The target is a sialidase from Saccharospirillaceae.

Target sequence: MDILIATRKGLMVYEDTEQGLSLTGRHFLGDPVSNVVVDAAGVWYAALNLGHFGPKMHKSVDRGAHWTEIACPTLPEKPPSSSDSTDWTVKQVWELTAFADEPGHLLAGTNPGAVFETTDGGQSWQLNDAFWQLEQRPGWFGGGFDDSGVHSISIRSDDPSSWSVAVSVGGVWHTDNAGQSWALHCAGMVADYMPEDMVDSEDLQDPHRMVRCLSAPDRCWVQHHCGIFVSDDGGHQWRECQIDGRSSFGFSVVVHPTSPDTAWFVPGIKDESRYPKDGQLCVLRTQDGGQTFERLRSGLPQEDCYDLIYRHALAISQDGQRLVMGSTTGNVWVSDDQGEHWHCLSNHLPPVYAVVIHSVS

Starting binder sequence: STKEQVKTIEFSEKVFEAFKKEYEEGVKKKDKEKLKNIEDKAVEAYYFIKELLGDKGEEVLEKFKILIQKLEAEIEKL

Predicted starting complex, target first:
Amino acid sequence: MDILIATRKGLMVYEDTEQGLSLTGRHFLGDPVSNVVVDAAGVWYAALNLGHFGPKMHKSVDRGAHWTEIACPTLPEKPPSSSDSTDWTVKQVWELTAFADEPGHLLAGTNPGAVFETTDGGQSWQLNDAFWQLEQRPGWFGGGFDDSGVHSISIRSDDPSSWSVAVSVGGVWHTDNAGQSWALHCAGMVADYMPEDMVDSEDLQDPHRMVRCLSAPDRCWVQHHCGIFVSDDGGHQWRECQIDGRSSFGFSVVVHPTSPDTAWFVPGIKDESRYPKDGQLCVLRTQDGGQTFERLRSGLPQEDCYDLIYRHALAISQDGQRLVMGSTTGNVWVSDDQGEHWHCLSNHLPPVYAVVIHSVS
Amino acid sequence: STKEQVKTIEFSEKVFEAFKKEYEEGVKKKDKEKLKNIEDKAVEAYYFIKELLGDKGEEVLEKFKILIQKLEAEIEKL
Repeated sequence: MDILIATRKGLMVYEDTEQGLSLTGRHFLGDPVSNVVVDAAGVWYAALNLGHFGPKMHKSVDRGAHWTEIACPTLPEKPPSSSDSTDWTVKQVWELTAFADEPGHLLAGTNPGAVFETTDGGQSWQLNDAFWQLEQRPGWFGGGFDDSGVHSISIRSDDPSSWSVAVSVGGVWHTDNAGQSWALHCAGMVADYMPEDMVDSEDLQDPHRMVRCLSAPDRCWVQHHCGIFVSDDGGHQWRECQIDGRSSFGFSVVVHPTSPDTAWFVPGIKDESRYPKDGQLCVLRTQDGGQTFERLRSGLPQEDCYDLIYRHALAISQDGQRLVMGSTTGNVWVSDDQGEHWHCLSNHLPPVYAVVIHSVS
Repeated sequence: STKEQVKTIEFSEKVFEAFKKEYEEGVKKKDKEKLKNIEDKAVEAYYFIKELLGDKGEEVLEKFKILIQKLEAEIEKL
């Protein structure tokens, strides 16, 4: 297994050896890497955020031995007559998603909130114009950056023309026709901090991360600002899962690839705090579709932990056994038993932005 | 401020006005449980807006503080 860790200061790669997981790759040292993805042919794609020099994309066909710069998603010039207050400049590539059976076919989610597609391994990118022209888009806000953005893209395993896209703050959007048209579906989500007449407004929902079960694509999970939500109909309707009668705050979620009722979350104290309650890092796991949760703590810090596991920094392996999480303070933990036991892989990484686990076949 | 900050301020003012309307209705009905619920939500919304705007939200955040103080006073009467 390759464990790819995108950080504030580069891409770090861990590999399984006879002596355990070892750091074998260090790429783009000193440069922020916002995300990474592996395509159907095992090609690695890395998104860099170079500040004043903007976002950049690179790919490697040889597991990081050599990198080639590729095209980066670019918005067109804003029409002079537009009343859109959004700056039409891609600030970062925030989400990368590969089509399972099609090498060089990717979707990218950006800040400001756009969807881009490549079918040629990043030689070119096409803006999804139907998504960009959504009348709601200019009103999206928040998400922890100057511009709201697309942070989750899910392609159904049983229909590669059917995608779900999560925007923070801007809700969950769906297409059944490869992005030719889009519909907003957040029924059942609630923004509890809003006035009564605004709590269920679908375009005001703040999903922090959305995932879909690979083997059961009608099962979706969302970590929302105001709680954990689950769908049984492919993300059209949602219900909250509470822990001890309370909503759970966090940023990350993963679902077991072949067990749709099994999912993991990393809770924290909401709003400006964002660290584990009482300084005790735990992972929430459900195995019954969110009816009950177990707090997994073995091998995790239970005193003075102030780590935050952000949106893309929790990952699960394809066999559903290994979990990896990295924090904004640069700690990394690994479990080989679905979260029952954790061990610390590193205490010295830069802030972790994303984790990807790839099984070398 | 940027154009995005202006939109966020305008949205926050709209949220405040909706809370103010609920407060006035809750006071009229003397509904203690409703007023407690409004207060809890308004406090959470205050901190959410503070995270988004920081110092740029000072004016709308002050309106929220005053409303929360009024809510506490009315709850205590009931």

All structures and binding effects described here are computed predictions, not experimental findings.

## Design 1: Lys41Arg and Glu51Met

The Lys41Arg and Glu51Met double mutant is predicted to be affinity-enhancing relative to the starting binder, the initial template. Both positions lie on helix 2. Lys41 only grazes the target, whereas Arg41 rests against its Asp192 and Tyr193 and hydrogen-bonds to its Met194 backbone. Met51 gives up a salt bridge to target Arg274, but escapes repulsion from target Asp271 and lies against target His225 and Arg274. Either mutation could explain the gain, and both enter the template.

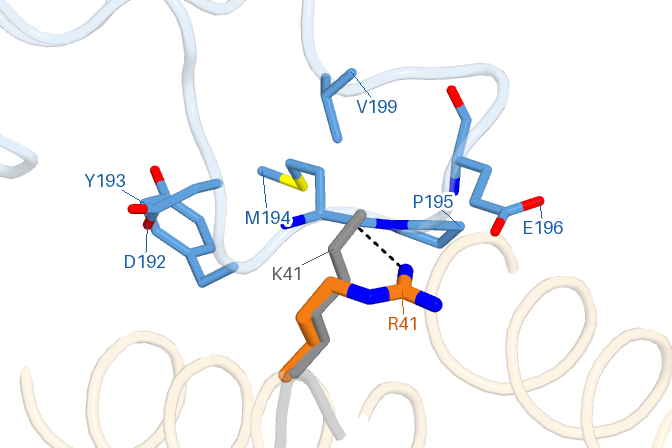
Lys41Arg near target Asp192, Tyr193 and Met194, with the old side chain gray, the new one orange and target residues blue. Only one of the repeated predictions is pictured each time, with dashes for its possible hydrogen bonds; a bond that most other predictions lack is treated as absent in the text.

## Design 2: Glu4Lys

With Glu4Lys applied, predicted binding is maintained. The mutation removes a helix 1 negative charge from beside target Asp147, but the lysine only brushes that residue, and binder Met51 loses contact with target Arg274. Less repulsion may be offset by less contact. The template is unchanged.

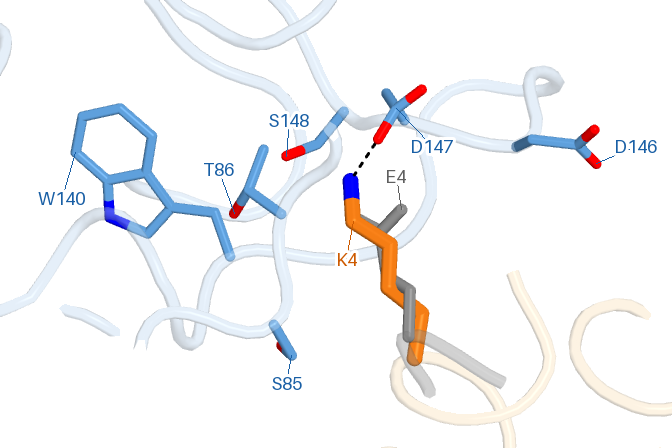
Glu4Lys near target Thr86, Asp146 and Asp147.

## Design 3: Glu4Ile, Arg41Gln and Leu52Phe

After Glu4Ile, Arg41Gln and Leu52Phe, the binder is expected to hold the target about as tightly as the template does. Ile4 sits against target Asp146 and Asp147 without repelling them. Gln41 hydrogen-bonds to the target backbone at Glu196 instead of Met194. On helix 2, Phe52 keeps the leucine's contact with target Gly142 but loses target Phe141. These gains and losses may cancel, and none of the mutations is kept.

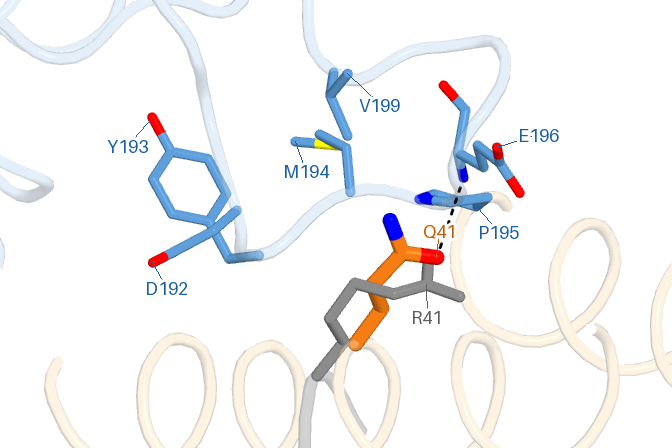
Arg41Gln near target Tyr193, Met194 and Glu196.

## Design 4: Ala45Ser

Modelled binding under Ala45Ser is improved. Ala45, on helix 2, hardly reaches target Tyr193, while serine hydrogen-bonds to that residue's backbone. Although binder Arg41 loses contact with target Asp192, the trade is favorable, probably because a hydroxyl can satisfy a backbone group while adding little bulk. Ser45 joins the template.

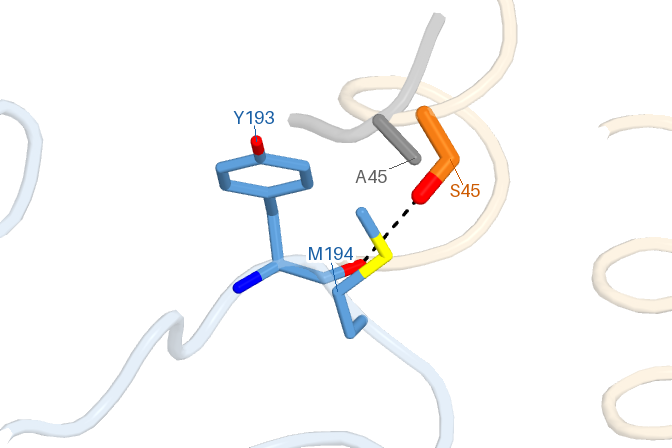
Ala45Ser near target Tyr193 and Met194.

## Design 5: Glu22Arg and Arg41Gln

The Glu22Arg and Arg41Gln mutant is predicted to be strongly affinity-reducing. In the template, both positions engage target Glu196: Glu22, on helix 1, hydrogen-bonds to its backbone, and Arg41 pairs with its charge. The mutant cannot be placed reliably, so its contacts are unknown. Gln41 is tolerated in design 3, which suggests that the trouble is Arg22 or the loss of both links together. The template stands.

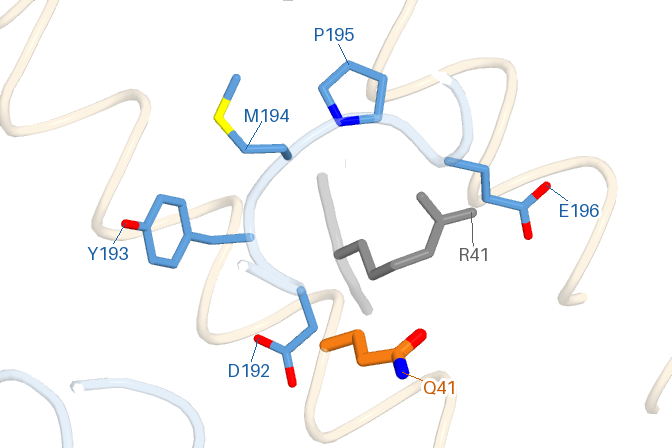
Arg41Gln near the target loop from Asp192 to Glu196.

## Design 6: Phe11Arg, Ala18Lys and Glu44Arg

With Phe11Arg, Ala18Lys and Glu44Arg applied, computed binding is greatly reduced, and no dependable bound structure emerges. The template's Phe11, on helix 1, nestles among target Phe141, Met194, Met198 and Leu204, a hydrophobic patch where a charge is likely to be costly. Arg44, on helix 2, also puts a positive charge where glutamate pairs with target Lys270, and Lys18 replaces an alanine touching target Pro195. Their individual effects cannot be separated, and all are dropped.

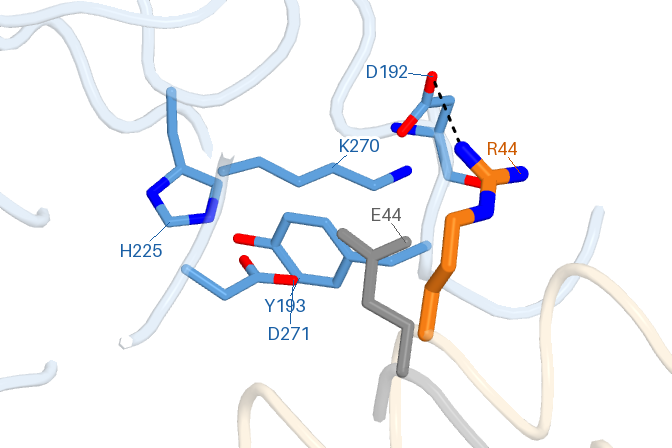
Glu44Arg near target Asp192, Tyr193, Lys270 and Asp271.

## Design 7: Glu4Lys

After Glu4Lys, now on the template containing Ser45, the binder's predicted hold on the target is about as tight as before. Glu4 skims the target's Trp140 to Gly142 stretch, and Lys4 makes similarly faint contact with its Trp140 and Asp146 to Ser148. Neither is firmly engaged, which may be why the charge reversal matters little. It is not adopted here.

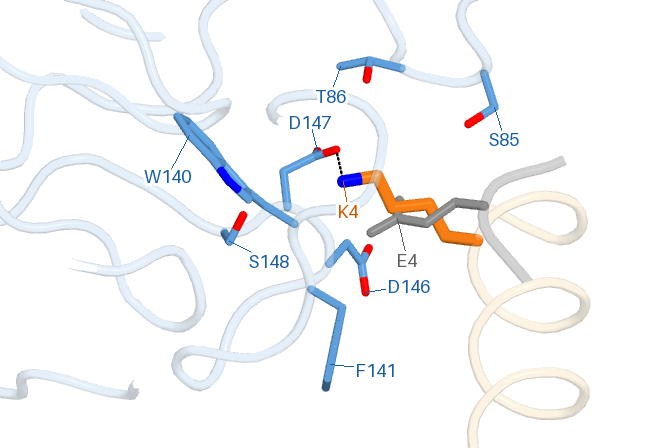
Glu4Lys near target Trp140, Asp146, Asp147 and Ser148.

## Design 8: Ala18Leu

Predicted binding under Ala18Leu is preserved. On helix 1, leucine retains the alanine's contact with target Pro195 and extends to target Met198. This extra hydrophobic contact brings no clear benefit, for reasons the contacts do not reveal. The template keeps Ala18.

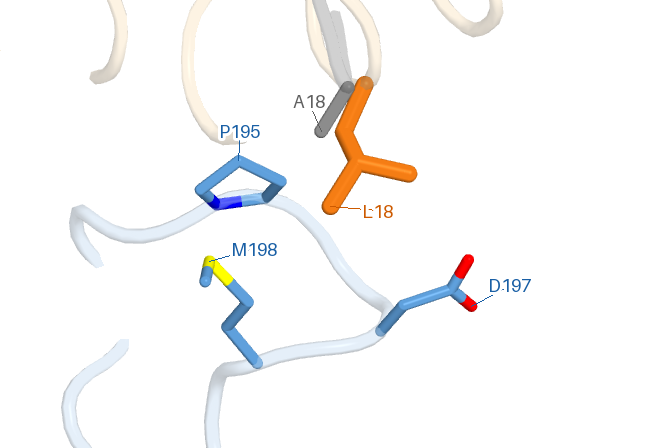
Ala18Leu near target Pro195, Asp197 and Met198.

## Design 9: Glu4Lys, Ala18Lys and Glu44Asn

The mutant combining Glu4Lys, Ala18Lys and Glu44Asn is computed to be affinity-enhancing. Lys4 now hydrogen-bonds to the target backbone at Pro138 and Trp140. Lys18 covers target Pro195 and Met198, as leucine does, and adds a salt bridge to target Asp197. Asn44 forfeits the salt bridge to target Lys270, but relieves repulsion from target Asp192 and Asp271 and hydrogen-bonds to the former's backbone.

Together, the mutations plausibly suit this acidic surface better. Glu4Lys alone is neutral, so the gain seems to need at least one of the others. All three enter the template.

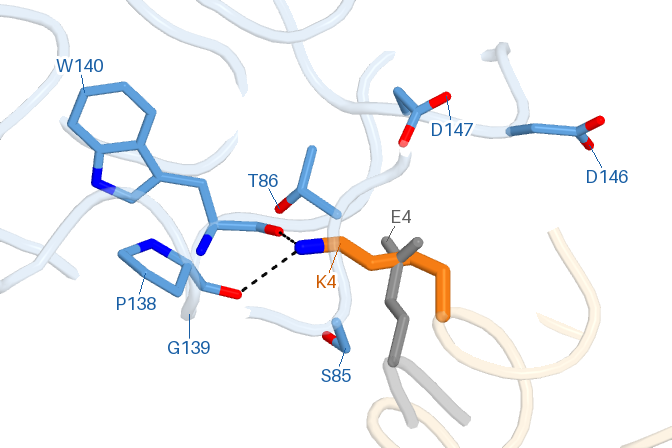
Glu4Lys near target Ser85, Pro138 and Trp140.

## Design 10: Lys18Arg and Arg41Asp

With Lys18Arg and Arg41Asp applied, binding is expected to fall sharply. Arg18 keeps the salt bridge to target Asp197 but loses close contact with target Pro195 and Met198. Asp41 lacks the hydrogen bond to target Met194 and brings a negative charge near target Asp192 and Glu196, probably an unfavorable arrangement. Binder Lys4 also loses its bonds to the target backbone. Neither mutation is kept.

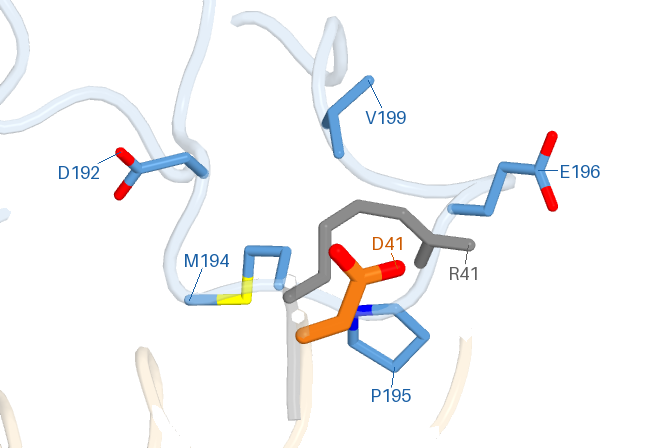
Arg41Asp near target Asp192, Met194 and Glu196.

## Design 11: Lys18Asn and Asn44Ile

After Lys18Asn and Asn44Ile, the binder is predicted to hold the target far more loosely than the template does. Its placement is too uncertain for contacts to be read. On chemical grounds, Asn18 cannot form the salt bridge with target Asp197, and the Ile44 side chain cannot hydrogen-bond to target Asp192, so either loss may contribute. The template is unchanged.

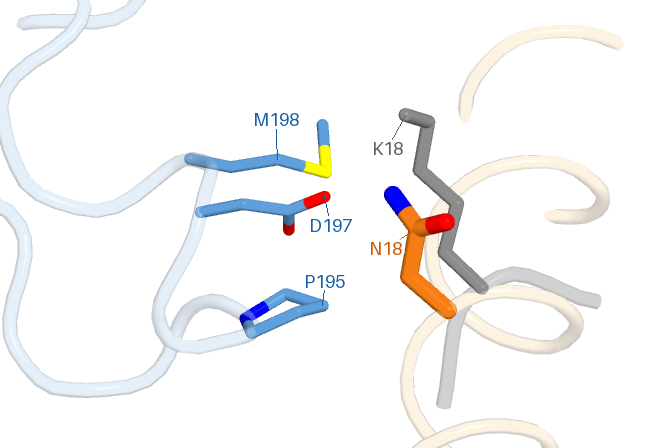
Lys18Asn near target Pro195, Asp197 and Met198.

## Design 12: Lys18Pro and Phe19Tyr

Computed binding under Lys18Pro and Phe19Tyr is severely impaired. Tyr19 retains the phenylalanine's contacts with target Met194 and Pro195 and adds a hydrogen bond to the former's backbone. Pro18, however, loses target Asp197 and Met198, and binder Lys4 loses its bonds to the target backbone. Proline lacks the amide hydrogen that a helix relies on, so it may distort helix 1 and mask any benefit from tyrosine. Both mutations are discarded.

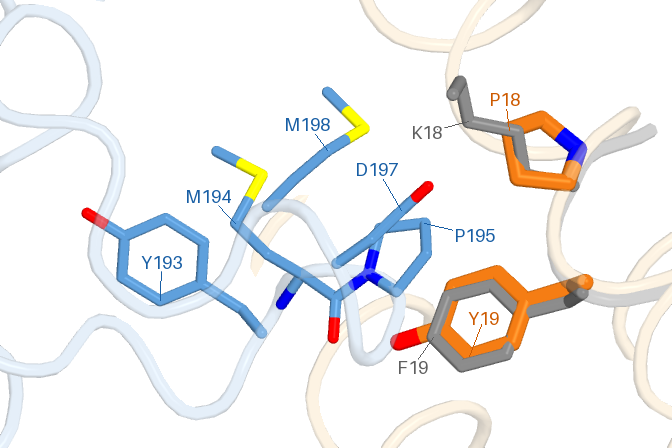
Phe19Tyr and Lys18Pro near target Met194, Pro195, Asp197 and Met198.

## Design 13: Lys7Phe

The Lys7Phe mutant is classed as affinity-enhancing in the predictions. On helix 1, Lys7 touches target Ser85, whereas phenylalanine lies against target Gly139, and binder Lys3 takes up the vacated contact. Glycine leaves the backbone accessible, which probably offers the flat ring a good resting surface. Phe7 is carried forward.

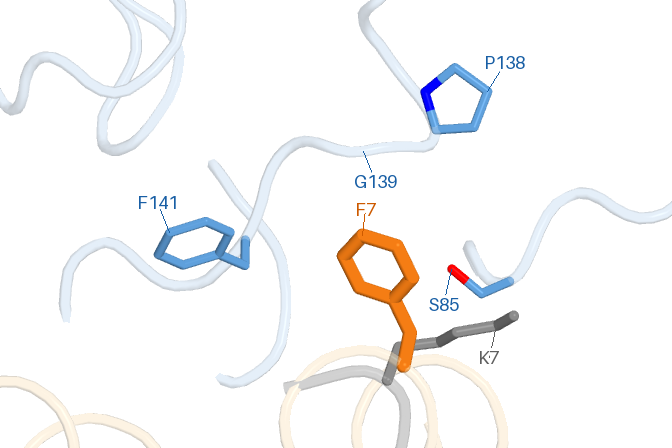
Lys7Phe near target Ser85, Pro138 and Gly139.

## Design 14: Gln5Met and Lys34Leu

With Gln5Met and Lys34Leu applied, modelled binding is reduced. Gln5, on helix 1, has only glancing contact with target Asp146, but Lys34, on helix 2, forms a salt bridge with target Glu196. Neither replacement makes a lasting contact, so the lost charge pair is the likelier cause. The template keeps both original residues.

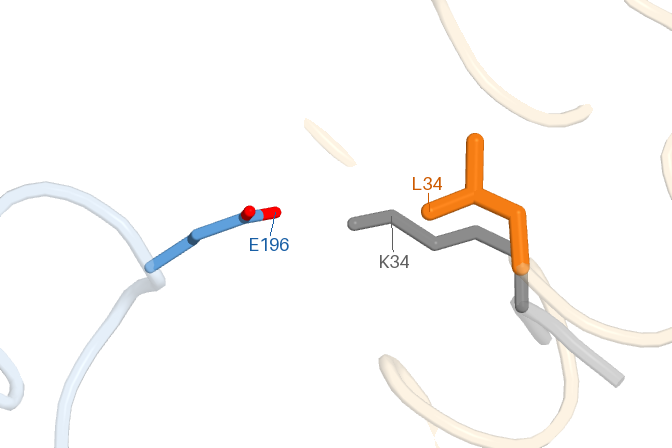
Lys34Leu near target Glu196.

## Design 15: Phe7Tyr and Asn37Leu

After Phe7Tyr and Asn37Leu, the binder is expected to hold the target more tightly than the template does. Tyr7 stays against target Gly139 and adds a hydrogen bond to its backbone. Position 37, on helix 2, has no persistent target contact before or after. Meanwhile, binder Arg41 trades its bond to target Met194 for contact with target Val199. Tyr7 offers the more direct explanation, although leucine might help by stabilizing the helix. Both are kept.

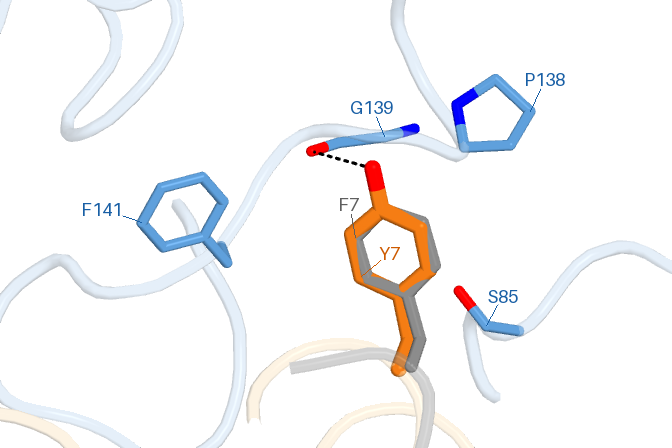
Phe7Tyr near target Pro138, Gly139 and Phe141.

## What the target favors

Design 15 is the best overall, with predicted binding far better than the starting binder's. It carries Glu4Lys, Lys7Tyr, Ala18Lys, Asn37Leu, Lys41Arg, Glu44Asn, Ala45Ser and Glu51Met.

Final binder sequence: STKKQVYTIEFSEKVFEKFKKEYEEGVKKKDKEKLKLIEDRAVNSYYFIKMLLGDKGEEVLEKFKILIQKLEAEIEKL

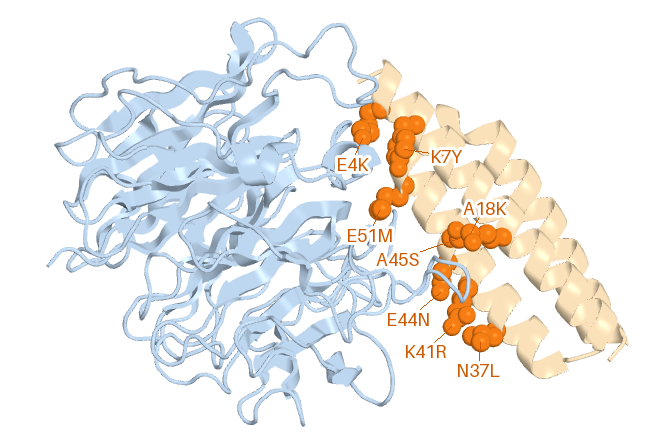
The final complex, with the target pale blue, the binder pale orange and side chains that differ from the start as orange spheres.

The predictions favor a hydrophobic center. Binder Phe11, Val15, Phe19, Phe48, Met51 and Leu52 together cover target Phe141, Tyr193, Met194, Pro195 and His225. Around this center, they favor side chains that engage the backbone of the target's loops. Single mutations support an aromatic ring at binder position 7 and serine at 45, while Tyr7, Lys4 and Asn44 show gains only in combinations.

Near the target's acidic stretch from Asp192 to Asp197, the favored binder has long, positive side chains: Lys18, Lys34 and Arg41. Charge alone is an unreliable guide, however, since binder Glu22 remains there with a bond to the target backbone.

The predictions argue against a charge at binder position 11, proline at 18, arginine at 22, loss of the lysine at 34, an acid at 41, and arginine or isoleucine at 44. Each of these warnings is inferred from a design with more than one mutation.